The target is a protein-tyrosine-phosphatase from Bacteroidota, or possibly one domain of it: MVKVLFVCLGNICRSPLAEGIFKRMISRAGLEEKIEVASAGTANYHVGELPDPNMRRTASAHGLELTSIGQQLAEGHFSEYDYIIPMDKSNLRNVLDAQPKGTKPEILLLRNFDNKKSGADVFDPYGMNDDGFEKCYKIIEESCQNLMAYLIVEHKLKG

The starting design is a minibinder of 63 residues: LRKKPEYPIPMTRAERQIEIARDNLNISDEARMDGNTEAADRLEAFALRFMAKRGVTMEQVNQ

In silico complex, binder last:
Amino acid sequence: MVKVLFVCLGNICRSPLAEGIFKRMISRAGLEEKIEVASAGTANYHVGELPDPNMRRTASAHGLELTSIGQQLAEGHFSEYDYIIPMDKSNLRNVLDAQPKGTKPEILLLRNFDNKKSGADVFDPYGMNDDGFEKCYKIIEESCQNLMAYLIVEHKLKG
Amino acid sequence: LRKKPEYPIPMTRAERQIEIARDNLNISDEARMDGNTEAADRLEAFALRFMAKRGVTMEQVNQ
């Protein structure tokens, strides 16, 4: 089982969306027994909350229901997950600062998997209009597609 | 910062690994230029460990 954790600040917009998109890709590829996905936030601001209503509306327009419950990144995640995927460089910094010694997850920016703007931030859509949330959706979806393709080859998963 | 080559689509696994290493080293360099030396050192060590595990060389990431 390959375990993937998407991480943003509050776990209400970017990382819940990445989780939802990736779960759908896992299901469509028939890889439910091979890949598991979750999300967390570097802060505790929204622990216990559903994703942001604007993000849920945007995802719903793409046929995707986001049902994750906000959780804070914890030390146990670094031992449980094979991949921890921050959304931006600030999230990356906070993940590295929180990482316990002796744990060895692969920590990779989501947009390390973007073909044109590799290594860029996924901007925070919070407070933006619907076009901002839609642009965020498209960025995350593209990188998730490339991440899935990478994991299939890296772990010899048949999809 | 290191230049990013253009790749045909789809990018091979090996090409992706080189690109990931290059990105992580560039992020380390940015942190160092911002004066965040501890963060830069951690990012660099992480990038070098990623490269060593996969046989990615500094020559490859600097091309």

The site on the target includes a helical stretch from K89 to D97, a segment from E106 to G119 that is mostly loop, and a helix bearing Y150, V153 and E154. The binder meets it mainly with two helices. All structures and binding effects described here are computed, and none has been measured. Each variant is made from the best design so far, called the parent sequence, and compared with it.

## Variant 1: position 27

Does I to T at position 27 sacrifice binding strength?

Result: No, predicted strength is preserved, and the parent sequence stays. In helix 1, I27 rests against target K89, L92 and L109, whereas the smaller threonine only grazes K89. The contacts do not explain why this loss is tolerated.

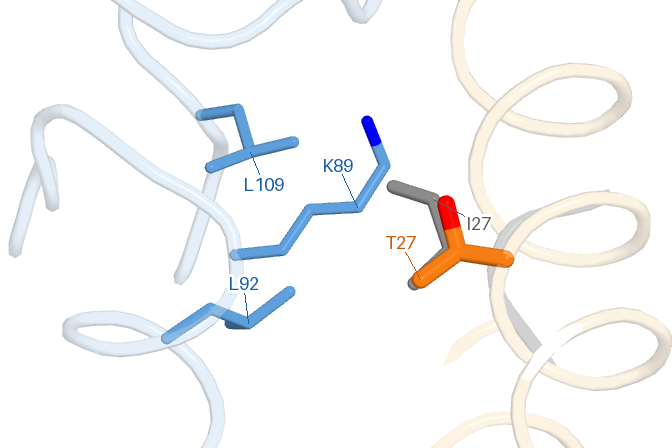
I to T at position 27 near target K89, L92 and L109, with the old side chain gray, the new one orange and target residues blue. These views use one predicted model apiece and draw its polar contacts as dashes; the text goes by what most predictions agree on, which may be fewer bonds.

## Variant 2: position 43

L to V at position 43 would impair recognition of the target. True?

Result: Not true; modelled recognition stays steady, and leucine is kept. This helix 2 leucine touches target L92 and L96, while valine scarcely reaches L96, suggesting that this packing contributes little.

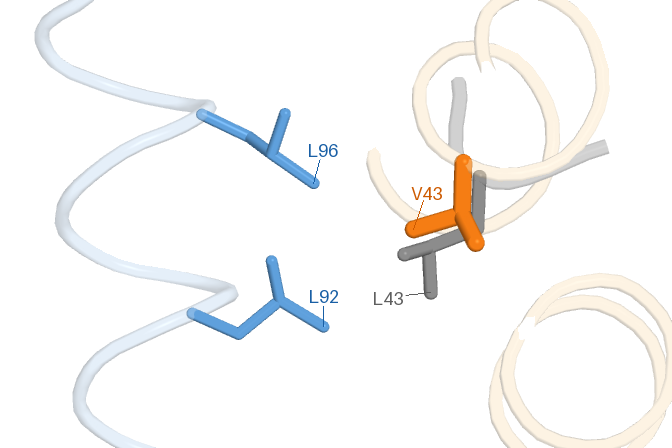
L to V at position 43, beside target L92 and L96.

## Variant 3: position 54

Is the variant with R to Y at position 54 predicted to bind more strongly?

Result: No, it appears comparable, so arginine remains. From helix 2, R54 forms salt bridges with target E106 and E154. Tyrosine lies against E154 and hydrogen bonds to it, which may offset the lost charge pairing.

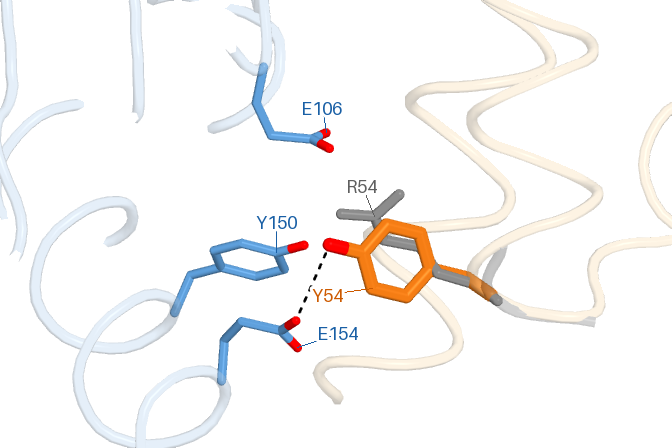
R to Y at position 54, with target E106, Y150 and E154.

## Variant 4: position 20

Where does I to H at position 20 land relative to the parent sequence?

Result: Far below it in the predictions, and isoleucine stays. I20, in helix 1, nestles against target N112 and F113. The variant cannot be placed reliably on the target, so its contacts are unknown. A polar ring may fit poorly where an aliphatic side chain sat.

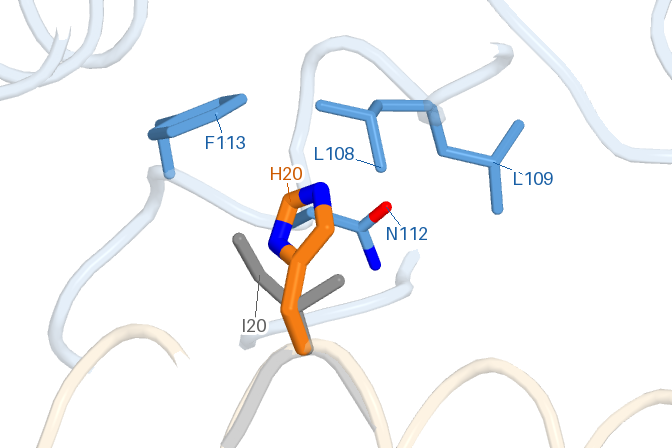
I to H at position 20, overlaid on the parent sequence's pose, with target L108, L109, N112 and F113.

## Variant 5: positions 23 and 30

Do D to E at position 23 and E to L at position 30, both in helix 1, sacrifice binding strength?

Result: No, computed strength holds, and neither is adopted. D23 hydrogen bonds to target N112, S118 and the G119 backbone; the longer glutamate merely leans on G119. Position 30 loses a faint contact with target K89. New contacts elsewhere, from binder K4 and I9 to target K116 and from binder R16 to target N112, may compensate.

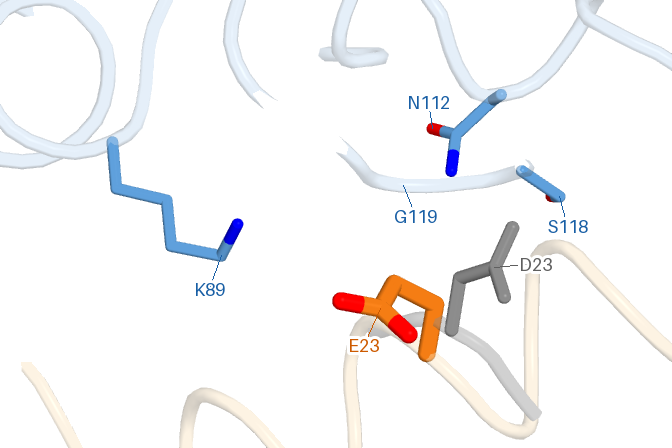
D to E at position 23, with target K89, N112, S118 and G119.

## Variant 6: position 31

A to Y at position 31 would impair recognition of the target. True?

Result: Not true; predicted recognition improves greatly, and this becomes the parent sequence. The helix 1 alanine has no lasting contact. Tyrosine reaches target L92 and R93 and hydrogen bonds to the backbone of K89 and R93, so it probably helps by covering unused surface. Binder R42 also trades its salt bridge with target D97 for backbone hydrogen bonds at L96 and Q99, while binder L43 and K53 lose contacts.

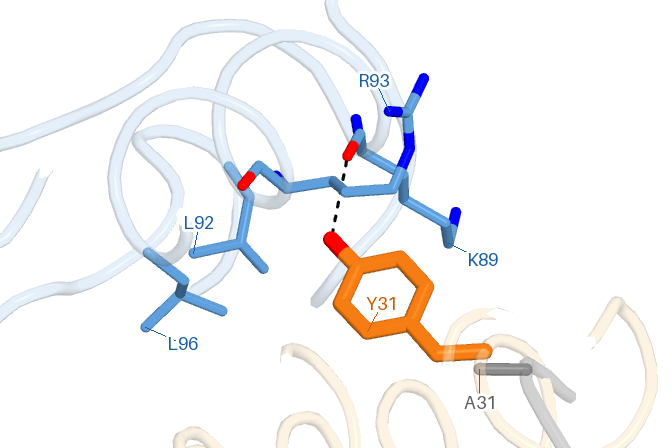
A to Y at position 31, facing target K89, L92, R93 and L96.

## Variant 7: positions 27 and 31

Is the variant with I to E at position 27 and Y to W at position 31 predicted to bind more strongly?

Result: No, it appears to bind more weakly and is set aside. Glutamate keeps contact with target K89 but loses the nonpolar L92 and L109. Tryptophan covers target L92, R93 and L96 without tyrosine's backbone hydrogen bonds. Either substitution, or both, could be responsible.

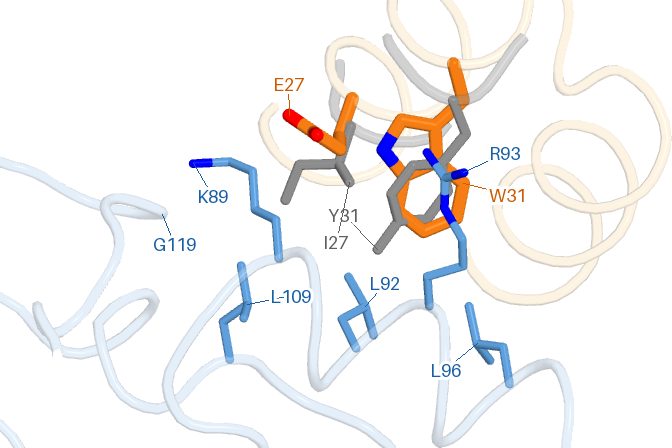
I to E at position 27 and Y to W at position 31, with target K89, L92, R93, L96 and L109.

## Variant 8: position 13

Where does R to H at position 13 land relative to the parent sequence?

Result: Above it in predicted binding, so histidine is carried forward. Both side chains lie along target Y150, V153 and E154 from helix 1, but a hydrogen bond to E154 replaces the salt bridge. Target Y150 also exchanges its contacts with binder Q17 for packing with binder I20. A compact ring may suit this surface better than a long, flexible chain.

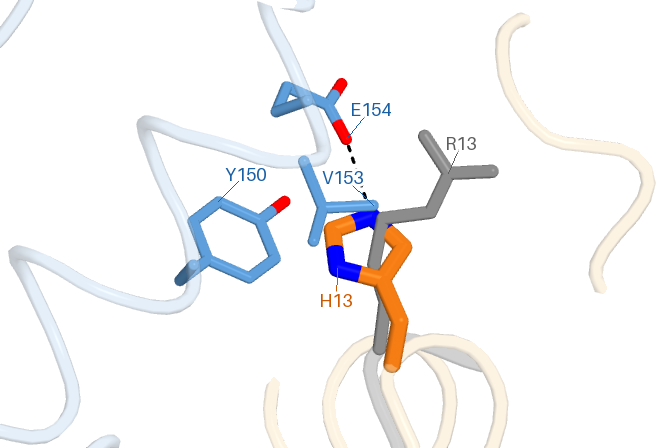
R to H at position 13, against target Y150, V153 and E154.

## Variant 9: positions 16 and 20

Do R to H at position 16 and I to V at position 20 sacrifice binding strength?

Result: Yes, predicted strength falls, and the parent sequence stays. In helix 1, H16 still touches target F113 and Y150 but lacks arginine's hydrogen bonds to the backbone of N112 and D114. Valine loses contact with target Y150. Both side chains are shorter, and this variant alone cannot separate their effects.

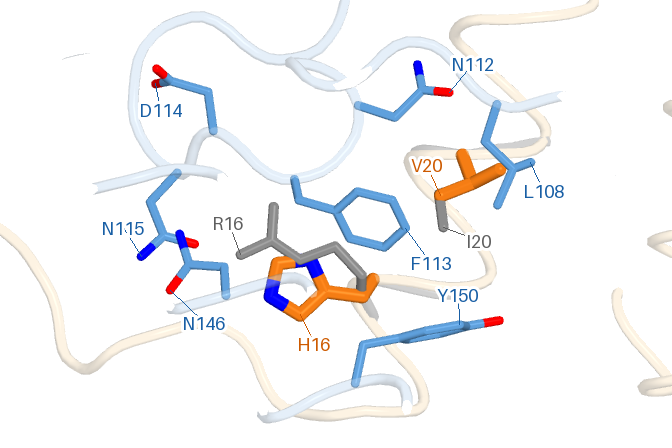
R to H at position 16 and I to V at position 20, with target N112, F113, D114 and Y150.

## Variant 10: positions 36 and 46

N to H at position 36 with F to Q at position 46 would impair recognition. True?

Result: Not true; modelled recognition improves, and both join the parent sequence. Loop position 36 touches target R93 before and after. In helix 2, F46 lies across target E106, I107 and L108, while glutamine touches I107 and hydrogen bonds to its backbone. An amide suits exposed backbone, but neither substitution can be credited alone.

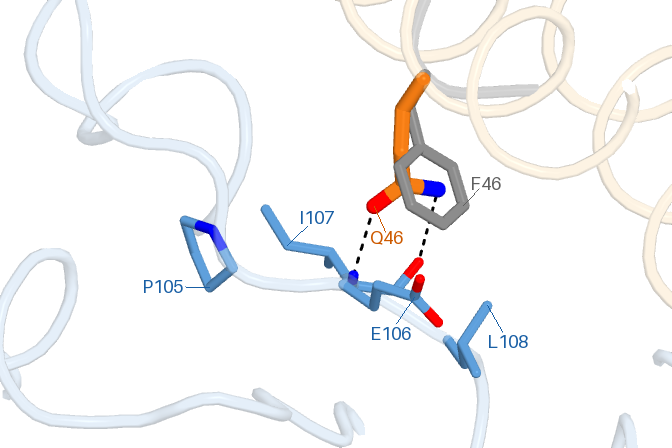
F to Q at position 46, beside target P105, E106, I107 and L108.

## Variant 11: position 27

In this parent sequence, is I to T at position 27 predicted to strengthen binding?

Result: No, it again appears comparable, and isoleucine remains. Threonine touches target K89 but gives up L92 and L109. A new salt bridge between binder E30 and target K89 may help, although threonine is tolerated without that gain in variant 1.

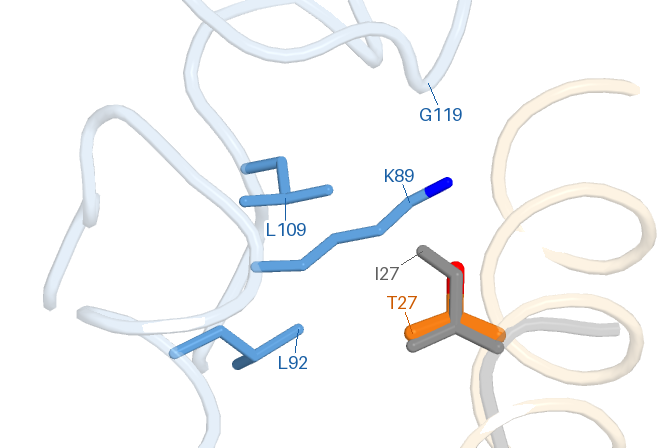
I to T at position 27, with target K89, L92, L109 and G119.

## Variant 12: positions 6 and 20

Where does E to V at position 6 with I to V at position 20 land?

Result: On par with the parent sequence in the predictions, so neither is kept. Loop position 6 has no persistent contact either way. V20 retains target N112 and F113 while losing Y150. Its tolerance here suggests that losing binder R16 contributes to the decline in variant 9.

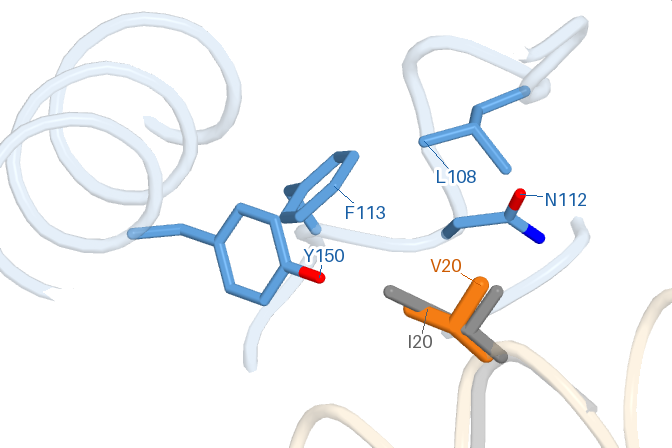
I to V at position 20, with target L108, N112, F113 and Y150.

## Variant 13: position 24

Does N to S at position 24 sacrifice binding strength?

Result: No, computed strength is preserved, and asparagine stays. From helix 1, N24 only brushes target I107, L108 and N112, so there seems little to lose when the shorter serine falls out of contact.

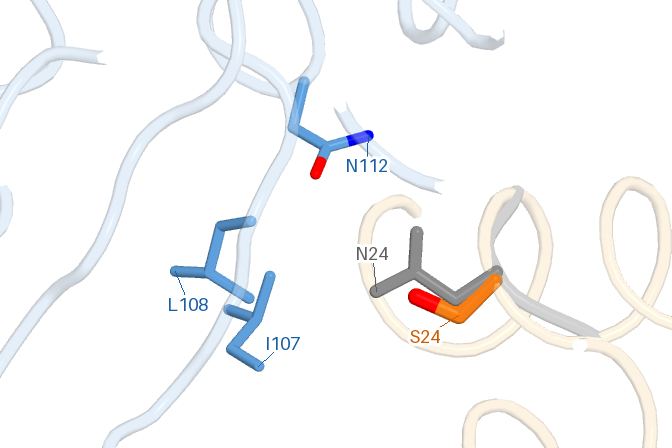
N to S at position 24, near target I107, L108 and N112.

## Variant 14: position 46

Q to K at position 46 would impair recognition of the target. True?

Result: Not true; predicted recognition stays steady, and glutamine is retained. Lysine gives up the backbone hydrogen bond to target I107 but touches L96 and I107 and hydrogen bonds to Q99, while binder R42 loses its own bond to that residue. These exchanges may roughly cancel.

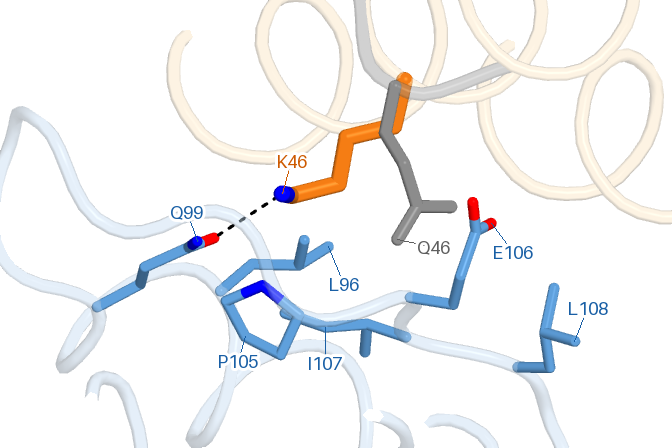
Q to K at position 46, with target L96, Q99 and I107.

## Variant 15: position 13

Is the variant with H to F at position 13 predicted to bind more strongly?

Result: No, it appears comparable, and histidine stays. Phenylalanine covers the same target residues, Y150, V153 and E154, although E154 loses its hydrogen bonds with binder positions 13 and 17. Ring packing may matter more here than polar pairing.

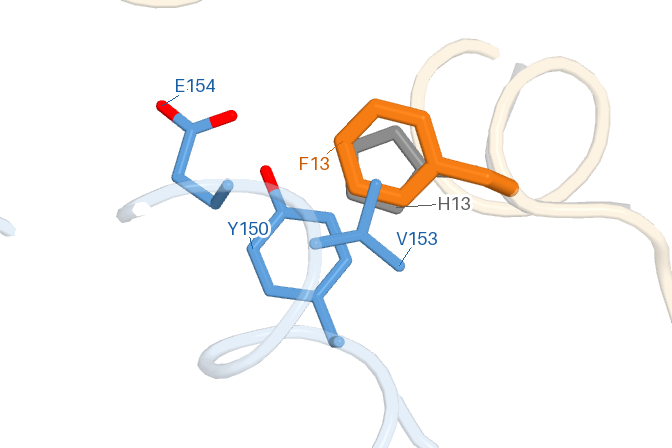
H to F at position 13, against target Y150, V153 and E154.

## Variant 16: position 46

Where does Q to Y at position 46 land relative to the parent sequence?

Result: On par in modelled binding, so glutamine remains. Tyrosine spreads over target E106, I107 and L108 and hydrogen bonds to E106. As with lysine, the bond to the I107 backbone seems replaceable.

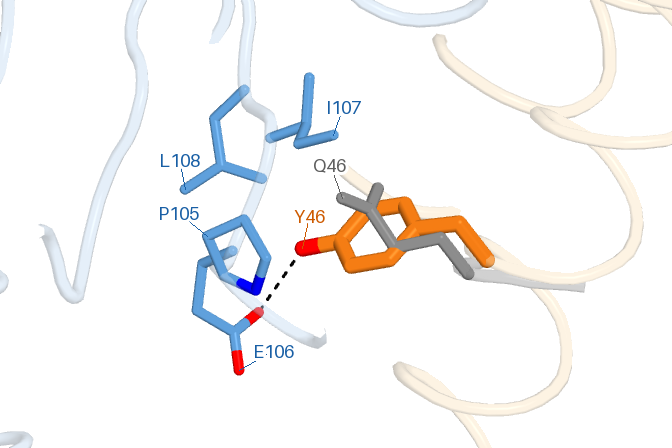
Q to Y at position 46, beside target P105, E106, I107 and L108.

## Variant 17: position 31

Does Y to F at position 31 sacrifice binding strength?

Result: No, predicted strength is preserved, and tyrosine stays. Phenylalanine lacks the hydroxyl and its backbone hydrogen bonds, yet sits against target K89, L92, R93 and L96. The ring therefore probably supplies most of the advantage over alanine.

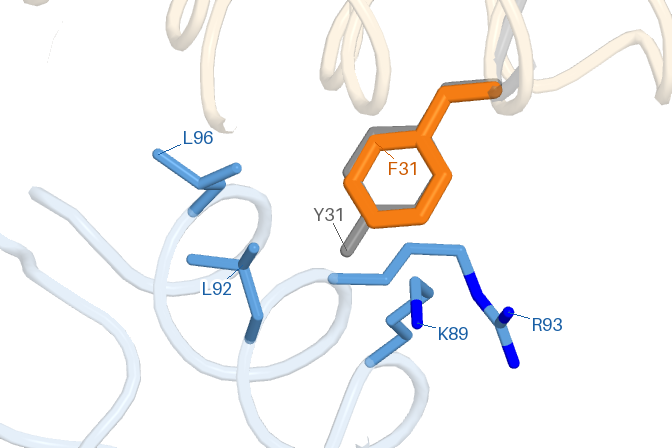
Y to F at position 31, facing target K89, L92, R93 and L96.

## Variant 18: positions 39 and 54

A to L at position 39 with R to Q at position 54 would impair recognition. True?

Result: True, recognition is predicted to suffer, and both helix 2 substitutions are dropped. Leucine extends from target R93 to L96 and D97, but binder H36 and R42 lose contacts nearby, perhaps through crowding. Glutamine hydrogen bonds to target E154 but forfeits arginine's salt bridges and its bond to target Y150. Since uncharged tyrosine is tolerated at position 54 in variant 3, lost charge alone may not explain the decline.

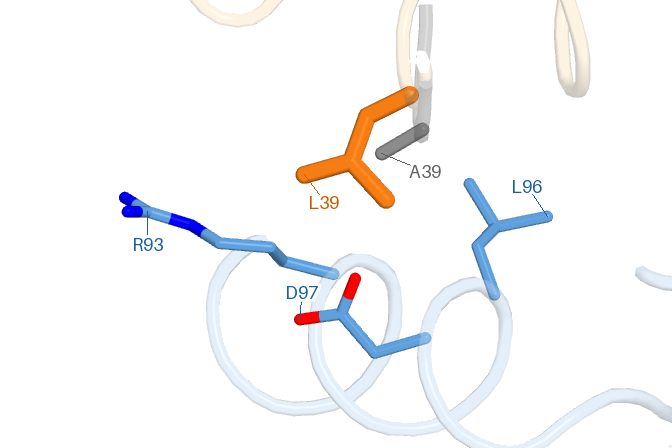
A to L at position 39, with target R93, L96 and D97.

## Variant 19: position 11

Is the variant with M to L at position 11 predicted to bind more strongly?

Result: No, it appears comparable, and methionine is kept. Either side chain at this loop position only skims target N115, consistent with a minor role.

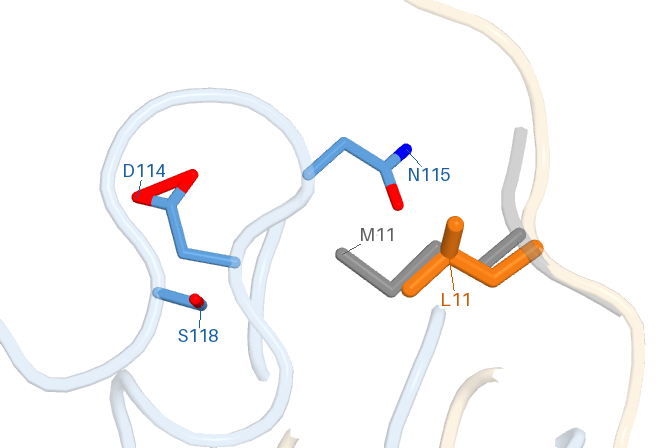
M to L at position 11, near target D114, N115 and S118.

## What the predictions favor

The best design overall is variant 10, predicted to bind far better than the start. It carries R to H at position 13, A to Y at position 31, N to H at position 36 and F to Q at position 46.

Its sequence is: LRKKPEYPIPMTHAERQIEIARDNLNISDEYRMDGHTEAADRLEAQALRFMAKRGVTMEQVNQ

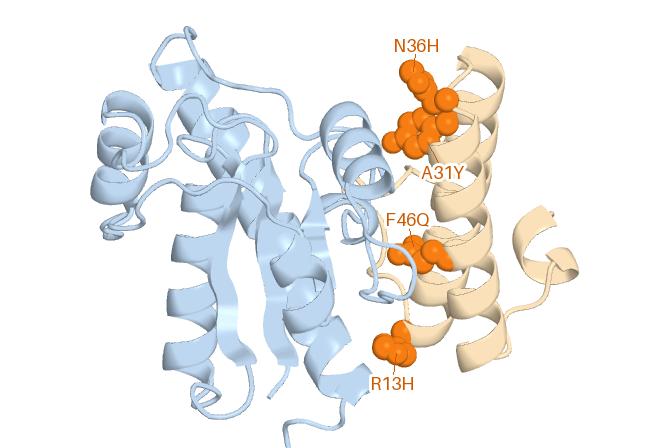
The whole final complex, with the target pale blue, the binder pale orange and side chains that differ from the start as orange spheres.

The predictions most clearly favor an aromatic ring, tyrosine or phenylalanine, at binder position 31 against target L92 and R93. They also favor histidine or phenylalanine at position 13 against target Y150, V153 and E154. Between these, position 20 is best served by isoleucine or valine beside target N112 and F113, and position 16 probably by arginine, which reaches the target's backbone.

Binder H36 and Q46 are favored as a pair, although lysine and tyrosine, which also form hydrogen bonds, do about as well at position 46. Smaller side chains are tolerated at positions 24, 27 and 43.

Above all, the predictions argue against histidine at position 20. They also disfavor three binder combinations whose members are not tested singly: E27 with W31, H16 with V20, and L39 with Q54.